# Nanobody mutations against exoribonuclease II

The target is exoribonuclease II from an unclassified Synechococcus, possibly a single domain of it.

Target sequence: MREGLTIAREDQRHWQQVWFERHQSHQWPVDFLRWLRPQDRLGLVRLDELAMDVAAECPAGSLPGDALLLRVDQVDSQCDQLRLLALAR

Starting nanobody, numbered sequentially along the chain: QVQLVESGGGLVQSGDSLRLSCTASGRTFSKASTGWYRQAPGKRRELVADINDDGDIEYADSVKGRFTISRDNTKDTVYLQMNSLKPEDTAVYYCNAFVFRLNQGYWGKGTQVTVSS

All structures and binding effects here come from computation, not from experiment.

## 1. N52S+I57T

What happens when N52S+I57T shortens side chains in the starting binder's CDR2?

Prediction: The modelled interaction gets much stronger, and this variant becomes the incumbent, the design on which further mutations are made. Binder Asn52 only grazes target Leu36, and Ser52 makes no lasting contact. Neither Ile57 nor Thr57 holds on to the target. These contacts do not explain the gain, and neither mutation can be credited alone.

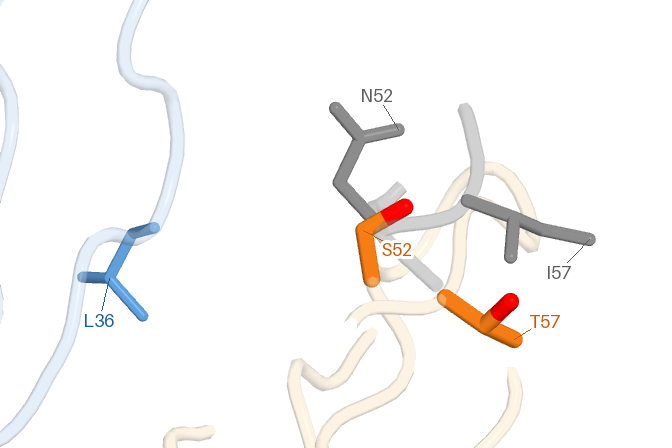
N52S+I57T near target Leu36, with old side chains in gray, new ones in orange and target residues in blue. These views use one predicted model apiece and draw its polar contacts as dashes; the discussion ignores those that don't recur across predictions.

## 2. D53R+N96S

How does the incumbent respond to D53R+N96S, in CDR2 and CDR3?

Prediction: The variant ranks far lower, with no reliable binding pose, and is dropped. In the incumbent, binder Asp53 forms a salt bridge with target Arg37, while binder Asn96 hydrogen-bonds to target Arg34 and the target's own Asp53. Arginine would set like charges together, and serine may be too short to reach asparagine's partners. Either could be responsible.

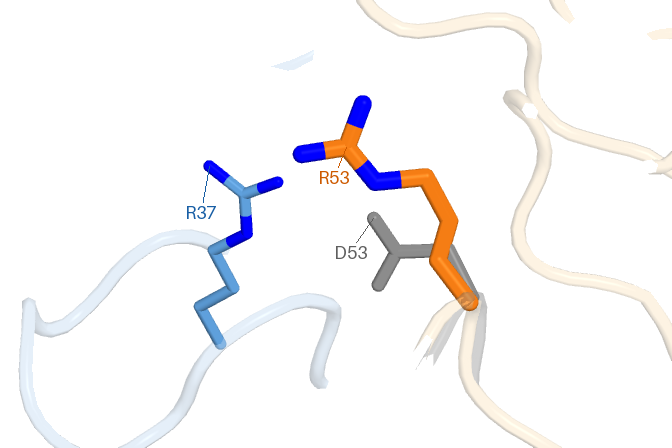
D53R and target Arg37, with the variant overlaid on the incumbent's pose.

## 3. T28W+Y106N

What does T28W+Y106N do in CDR1 and CDR3?

Prediction: This is expected to be a much weaker binder, and its placement on the target is uncertain. Binder Thr28 only brushes target Arg9, as binder Tyr106 does target Gln12. Such light contacts do not account for the loss. The added bulk or the missing aromatic ring might disturb the loops, but the incumbent stays in either case.

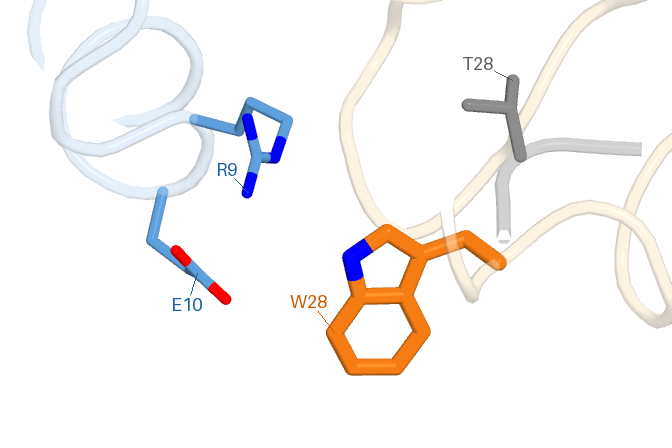
T28W with target Arg9 and Glu10.

## 4. S33F

What is the effect of S33F, an aromatic ring in CDR1?

Prediction: The modelled interaction gets far weaker, and no convincing pose emerges. Binder Ser33 hydrogen-bonds to target Arg34 through both its backbone and its side chain. Phenylalanine lacks the hydroxyl and is much larger, so it probably removes the side-chain bond and crowds the close approach that the backbone bond needs. Ser33 stays.

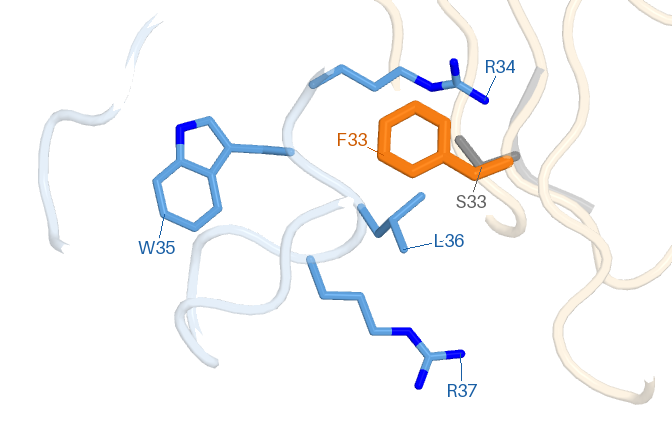
S33F overlaid on the incumbent's pose, beside target Arg34, Trp35, Leu36 and Arg37.

## 5. S33W+Y106E

How does S33W+Y106E, spanning CDR1 and CDR3, compare with the incumbent?

Prediction: It ranks far lower, has no dependable pose and is set aside. Like phenylalanine, tryptophan replaces the small hydroxyl that binder Ser33 offers target Arg34 with a bulky ring. Glu106 adds a charge where binder Tyr106 lightly touches target Gln12. Crowding at position 33 is plausible, though the mutations' shares cannot be separated.

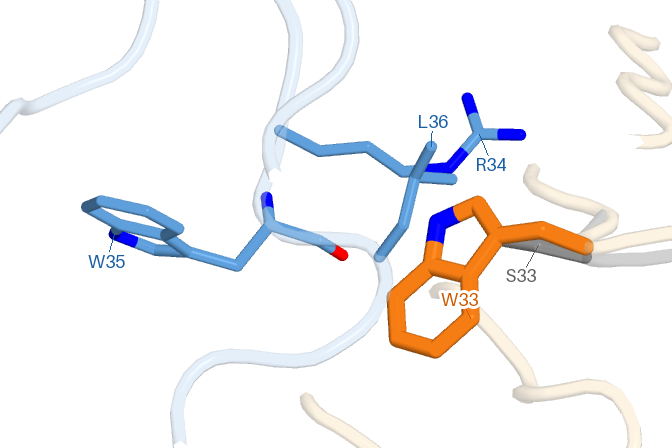
S33W overlaid on the incumbent's pose, with target Arg34, Trp35 and Leu36.

## 6. L102E

What follows when L102E puts a negative charge in CDR3?

Prediction: A much weaker binder is expected, so Leu102 stays. Binder Leu102 skims target Arg9 and Arg13, whereas Glu102 rests against Arg9 without forming a salt bridge. Elsewhere, binder Tyr37 goes from hydrogen-bonding to packing with target Arg34, binder Asn96 loses its bond to target Asp53, and binder Arg101 is no longer near the like charge of target Arg9. These mixed shifts give no clear cause, but nearby arginines evidently do not guarantee that an acid helps.

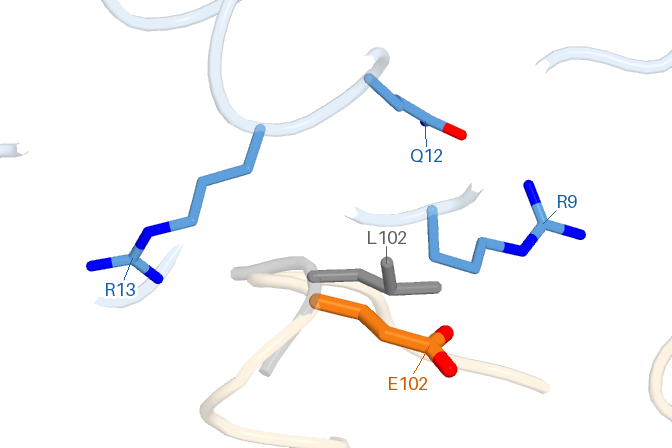
L102E with target Arg9, Gln12 and Arg13.

## 7. N96I

How does the hydrophobic mutation N96I fare at the base of CDR3?

Prediction: The modelled interaction weakens sharply, leaving no trustworthy pose. Binder Asn96 hydrogen-bonds to target Arg34 and Asp53, which suits an amide able to both accept and donate. Isoleucine is similar in size, but its side chain can do neither. This single mutation suggests that the polar group matters, and Asn96 is kept.

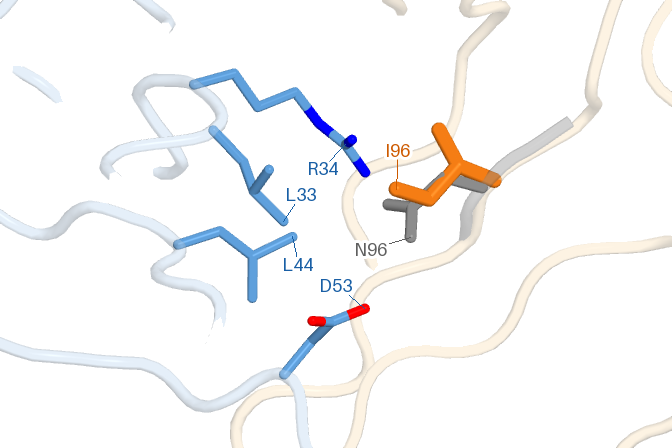
N96I overlaid on the incumbent's pose, among target Leu33, Arg34, Leu44 and Asp53.

## 8. G105D

What does G105D, an acid in place of a CDR3 glycine, do?

Prediction: The variant falls far below the incumbent and cannot be placed with confidence. The backbone of binder Gly105 hydrogen-bonds to the backbone of target Asp53, so the chains lie close here. Aspartate would bring a negative charge near that acid and near hydrophobic target Leu44, probably a poor match for both. The mutation is discarded.

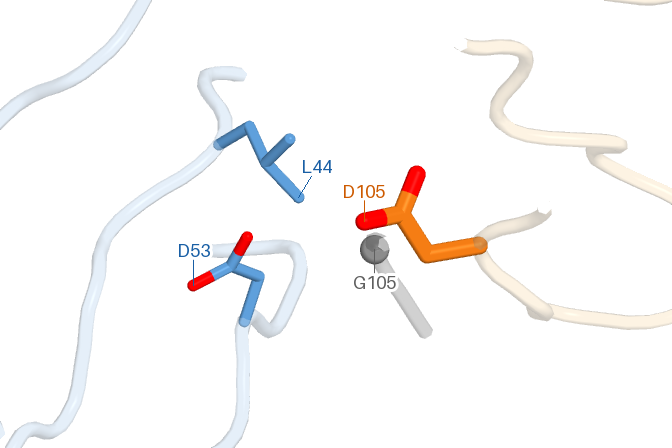
G105D with target Leu44 and Asp53.

## 9. G35D+F100N

What comes of G35D+F100N, which makes CDR1 and CDR3 more polar?

Prediction: The variant is expected to bind far more weakly, lacks a credible pose and is not kept. Binder Gly35 makes only glancing contact with target Arg34, while binder Phe100 lies against target Leu36 and Arg37. Asparagine would give up that hydrophobic surface. Aspartate might attract Arg34 but may not fit where glycine does. Neither mutation can be singled out.

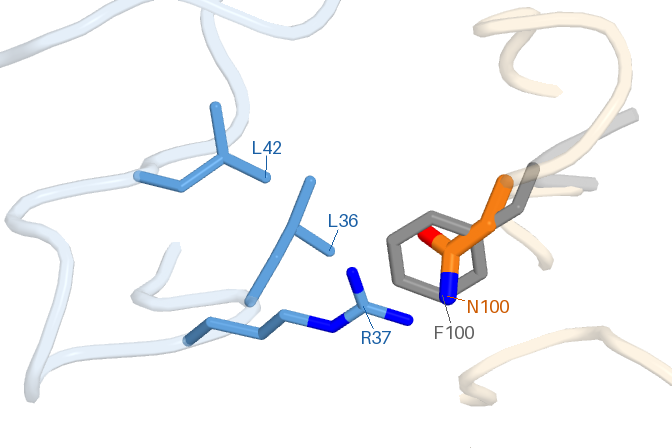
F100N overlaid on the incumbent's pose, with target Leu36, Arg37 and Leu42.

## 10. S33D+G105N

Where does S33D+G105N, in CDR1 and CDR3, rank?

Prediction: Far lower than the incumbent, which stays; the variant has no settled pose. Binder Ser33 hydrogen-bonds to target Arg34, and binder Gly105 pairs with the backbone of target Asp53. Aspartate at 33 complements arginine in charge but is larger than serine. Asparagine at 105, though neutral, may be too large or too polar. Poor fit at either site could explain the result.

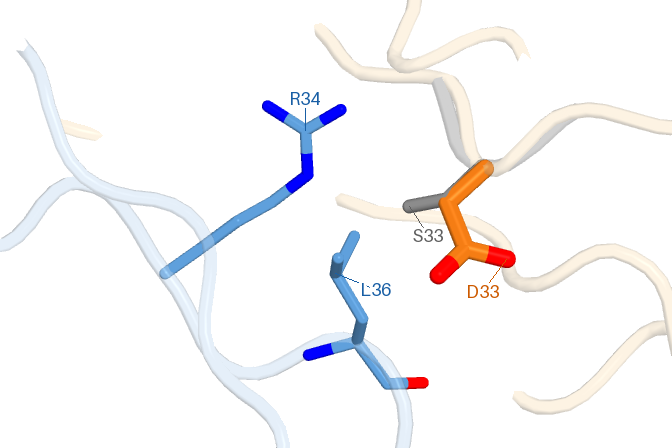
S33D overlaid on the incumbent's pose, with target Arg34 and Leu36.

## 11. T34K+F98V

How does T34K+F98V, another CDR1 and CDR3 pair, affect the design?

Prediction: The modelled interaction gets much weaker and the pose becomes uncertain, so neither mutation is kept. Binder Phe98 covers a hydrophobic patch of target Leu36, Leu44, Val54 and Ala55, which valine is probably too small to span. Binder Thr34 just reaches target Arg34, and lysine would add a like charge nearby. Both could contribute.

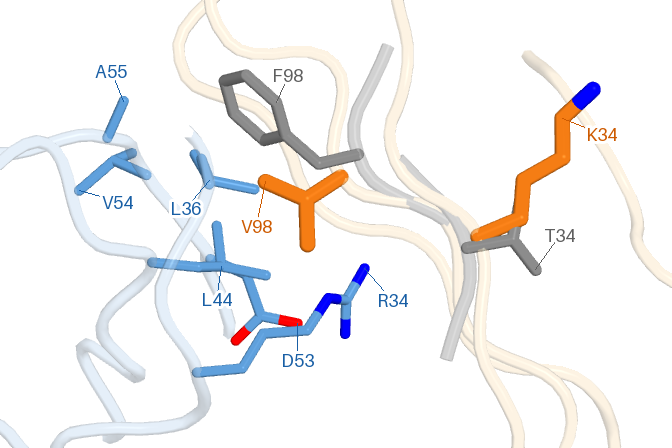
T34K+F98V overlaid on the incumbent's pose, with target Arg34, Leu36, Leu44, Val54 and Ala55.

## 12. N103S

What happens when N103S shortens a polar side chain in CDR3?

Prediction: The variant is expected to be a weaker binder, so Asn103 stays. Binder Asn103 packs against target Gln16 and hydrogen-bonds to it through backbone and side chain. Ser103 retains only the backbone bond and leans on target Arg13 instead, suggesting that it lacks the reach for Gln16. The hydrogen bonds from binder Tyr37 to target Arg34 and from binder Asn96 to target Asp53 also disappear.

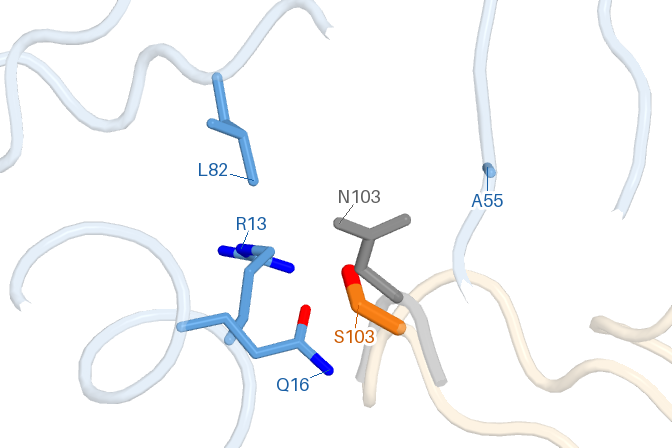
N103S with target Arg13, Gln16, Ala55 and Leu82.

## 13. F100L

What is the effect of F100L, which makes an aromatic CDR3 residue aliphatic?

Prediction: The ranking is essentially unchanged, and the incumbent keeps Phe100. Binder Phe100 contacts target Leu36 and Arg37; Leu100 keeps Arg37 and trades Leu36 for Leu42. Meanwhile, binder Arg45 comes near target Arg46 as binder Arg101 leaves target Arg9, exchanging one like-charge pairing for another. Position 100 seems to need hydrophobic surface more than a ring.

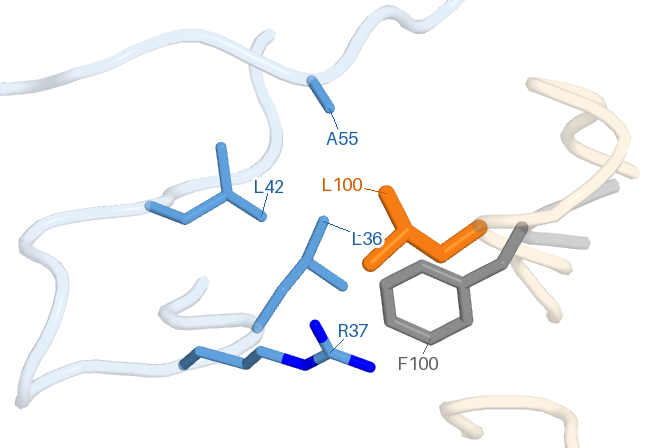
F100L with target Leu36, Arg37, Leu42 and Ala55.

## 14. G35R

How does the binder take G35R, a long basic side chain in CDR1?

Prediction: It ranks far lower, with no well-defined pose, and Gly35 remains. Binder Gly35 has only slight contact with target Arg34, but its lack of a side chain may leave room for that arginine. A new arginine would compete for the space and repel it. Limited room would also fit the result for G35D+F100N.

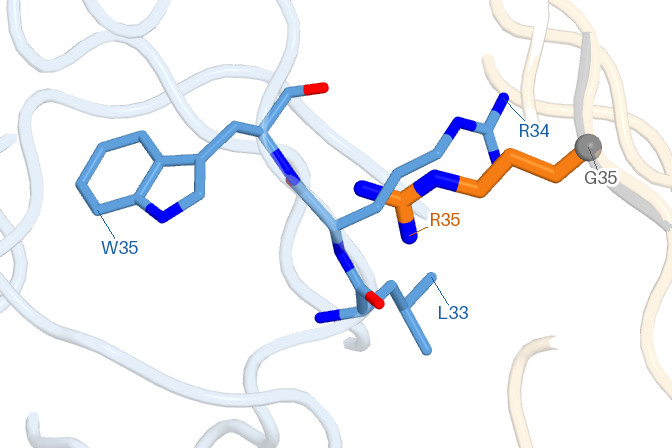
G35R overlaid on the incumbent's pose, with target Leu33, Arg34 and Trp35.

## 15. L102D+G105R

What results from the opposite charges that L102D+G105R adds to CDR3?

Prediction: Modelled binding is far weaker, no reliable pose is found, and the pair is dropped. Asp102 replaces the binder leucine that skims target Arg9 and Arg13, echoing L102E. Arg105 could in principle pair with target Asp53, but it is probably too bulky where binder Gly105 meets that residue's backbone. Either mutation might cause the loss.

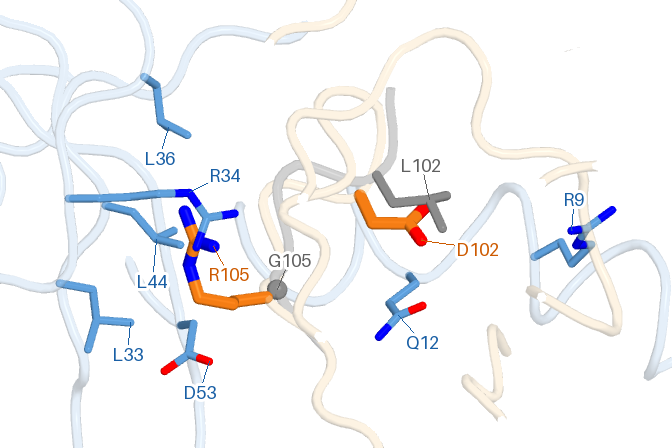
L102D+G105R overlaid on the incumbent's pose, with target Arg9, Gln12, Leu44 and Asp53.

## 16. N96R+G105H

How does N96R+G105H, enlarging residues on both sides of CDR3, compare?

Prediction: This variant ranks far lower and has no convincing pose, leaving the incumbent in place. Binder Asn96 and Gly105 both hydrogen-bond to target Asp53, and Asn96 also bonds to target Arg34. Arginine could repel Arg34, while histidine could crowd the paired backbones. Their individual effects remain unresolved.

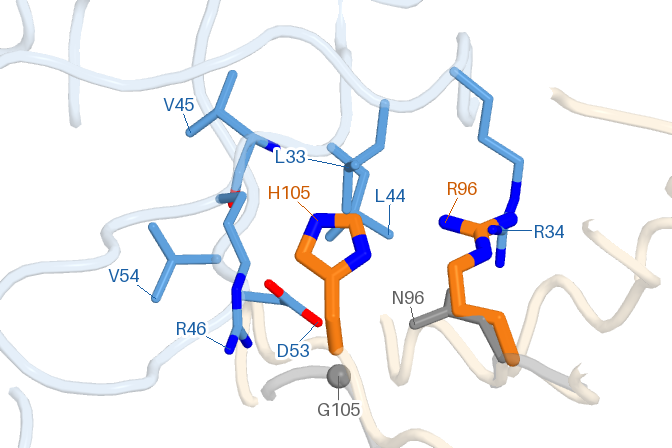
N96R+G105H overlaid on the incumbent's pose, with target Arg34, Leu44, Arg46 and Asp53.

## 17. G105A

What does G105A do by adding a methyl group to CDR3?

Prediction: The modelled interaction gets stronger, and the variant becomes the incumbent. Binder Gly105's backbone bond to target Asp53 gives way to Ala105 packing against target Leu44. A small nonpolar group apparently suits a spot where larger, polar ones do not.

Binder Ser33 also gains contact with target Leu36, and a like-charge pairing shifts from binder Arg101 and target Arg9 to binder Arg45 and target Arg46. As with L102E, binder Tyr37 packs against target Arg34 instead of hydrogen-bonding to it, and binder Asn96 releases target Asp53. Those bonds therefore appear dispensable.

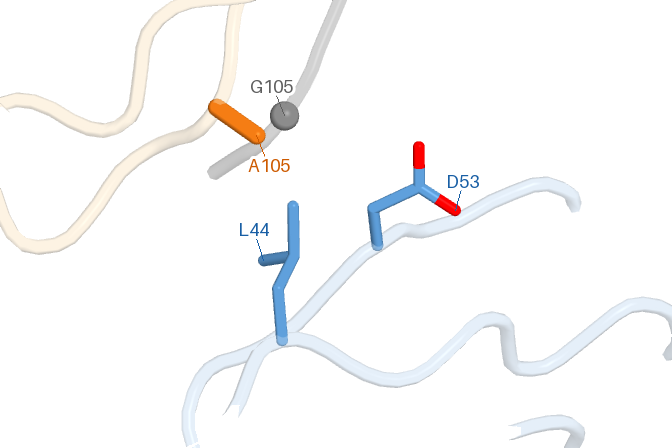
G105A with target Leu44 and Asp53.

## The resulting design

The best design overall carries N52S+I57T+G105A. It is expected to be a much stronger binder than the start, although confidence in its modelled interface is only moderate.

Final sequence: QVQLVESGGGLVQSGDSLRLSCTASGRTFSKASTGWYRQAPGKRRELVADISDDGDTEYADSVKGRFTISRDNTKDTVYLQMNSLKPEDTAVYYCNAFVFRLNQAYWGKGTQVTVSS

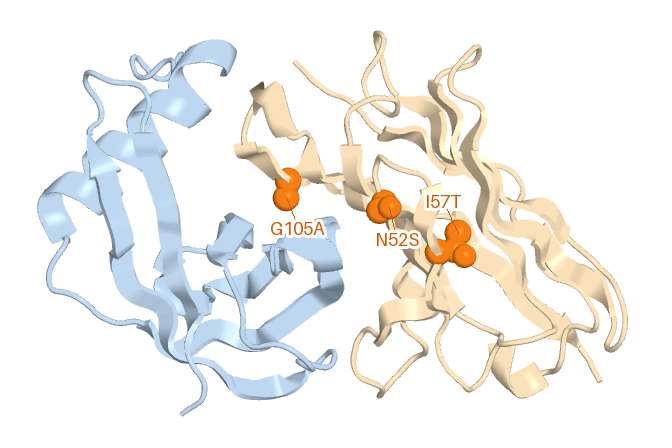
The whole final complex, with the target in pale blue, the binder in pale orange and side chains that differ from the start as orange spheres.

## What this target wants from a binder

The predictions favor compact polar partners for target Arg34: serine at binder position 33 and asparagine at 96, with Gly35 probably leaving room and framework Tyr37 and Leu47 packing against the arginine.

They also favor hydrophobic cover for target Leu36, Leu42, Leu44 and Ala55. Binder Phe98 supplies a broad ring, position 100 accepts phenylalanine or leucine, and position 105 does best with alanine.

Around these, binder Asp53 pairs with target Arg37, and the binder's Asp54, Gln104 and Trp107 hydrogen-bond to target Gln39, Gln16 and Asp53, respectively. None of these binder residues is tested alone. Asparagine is preferred to serine at 103, though its contact with Gln16 does not persist in the final model. Ser52 and Thr57 are favored together, for reasons the contacts do not reveal.

The predictions argue against bulk at binder positions 33 and 35, a hydrophobic replacement for Asn96, an acid at 102, and large or charged side chains at 105. Despite the target's many arginines, no variant that adds an acid ranks higher, which suggests that fit matters more here than opposite charge alone.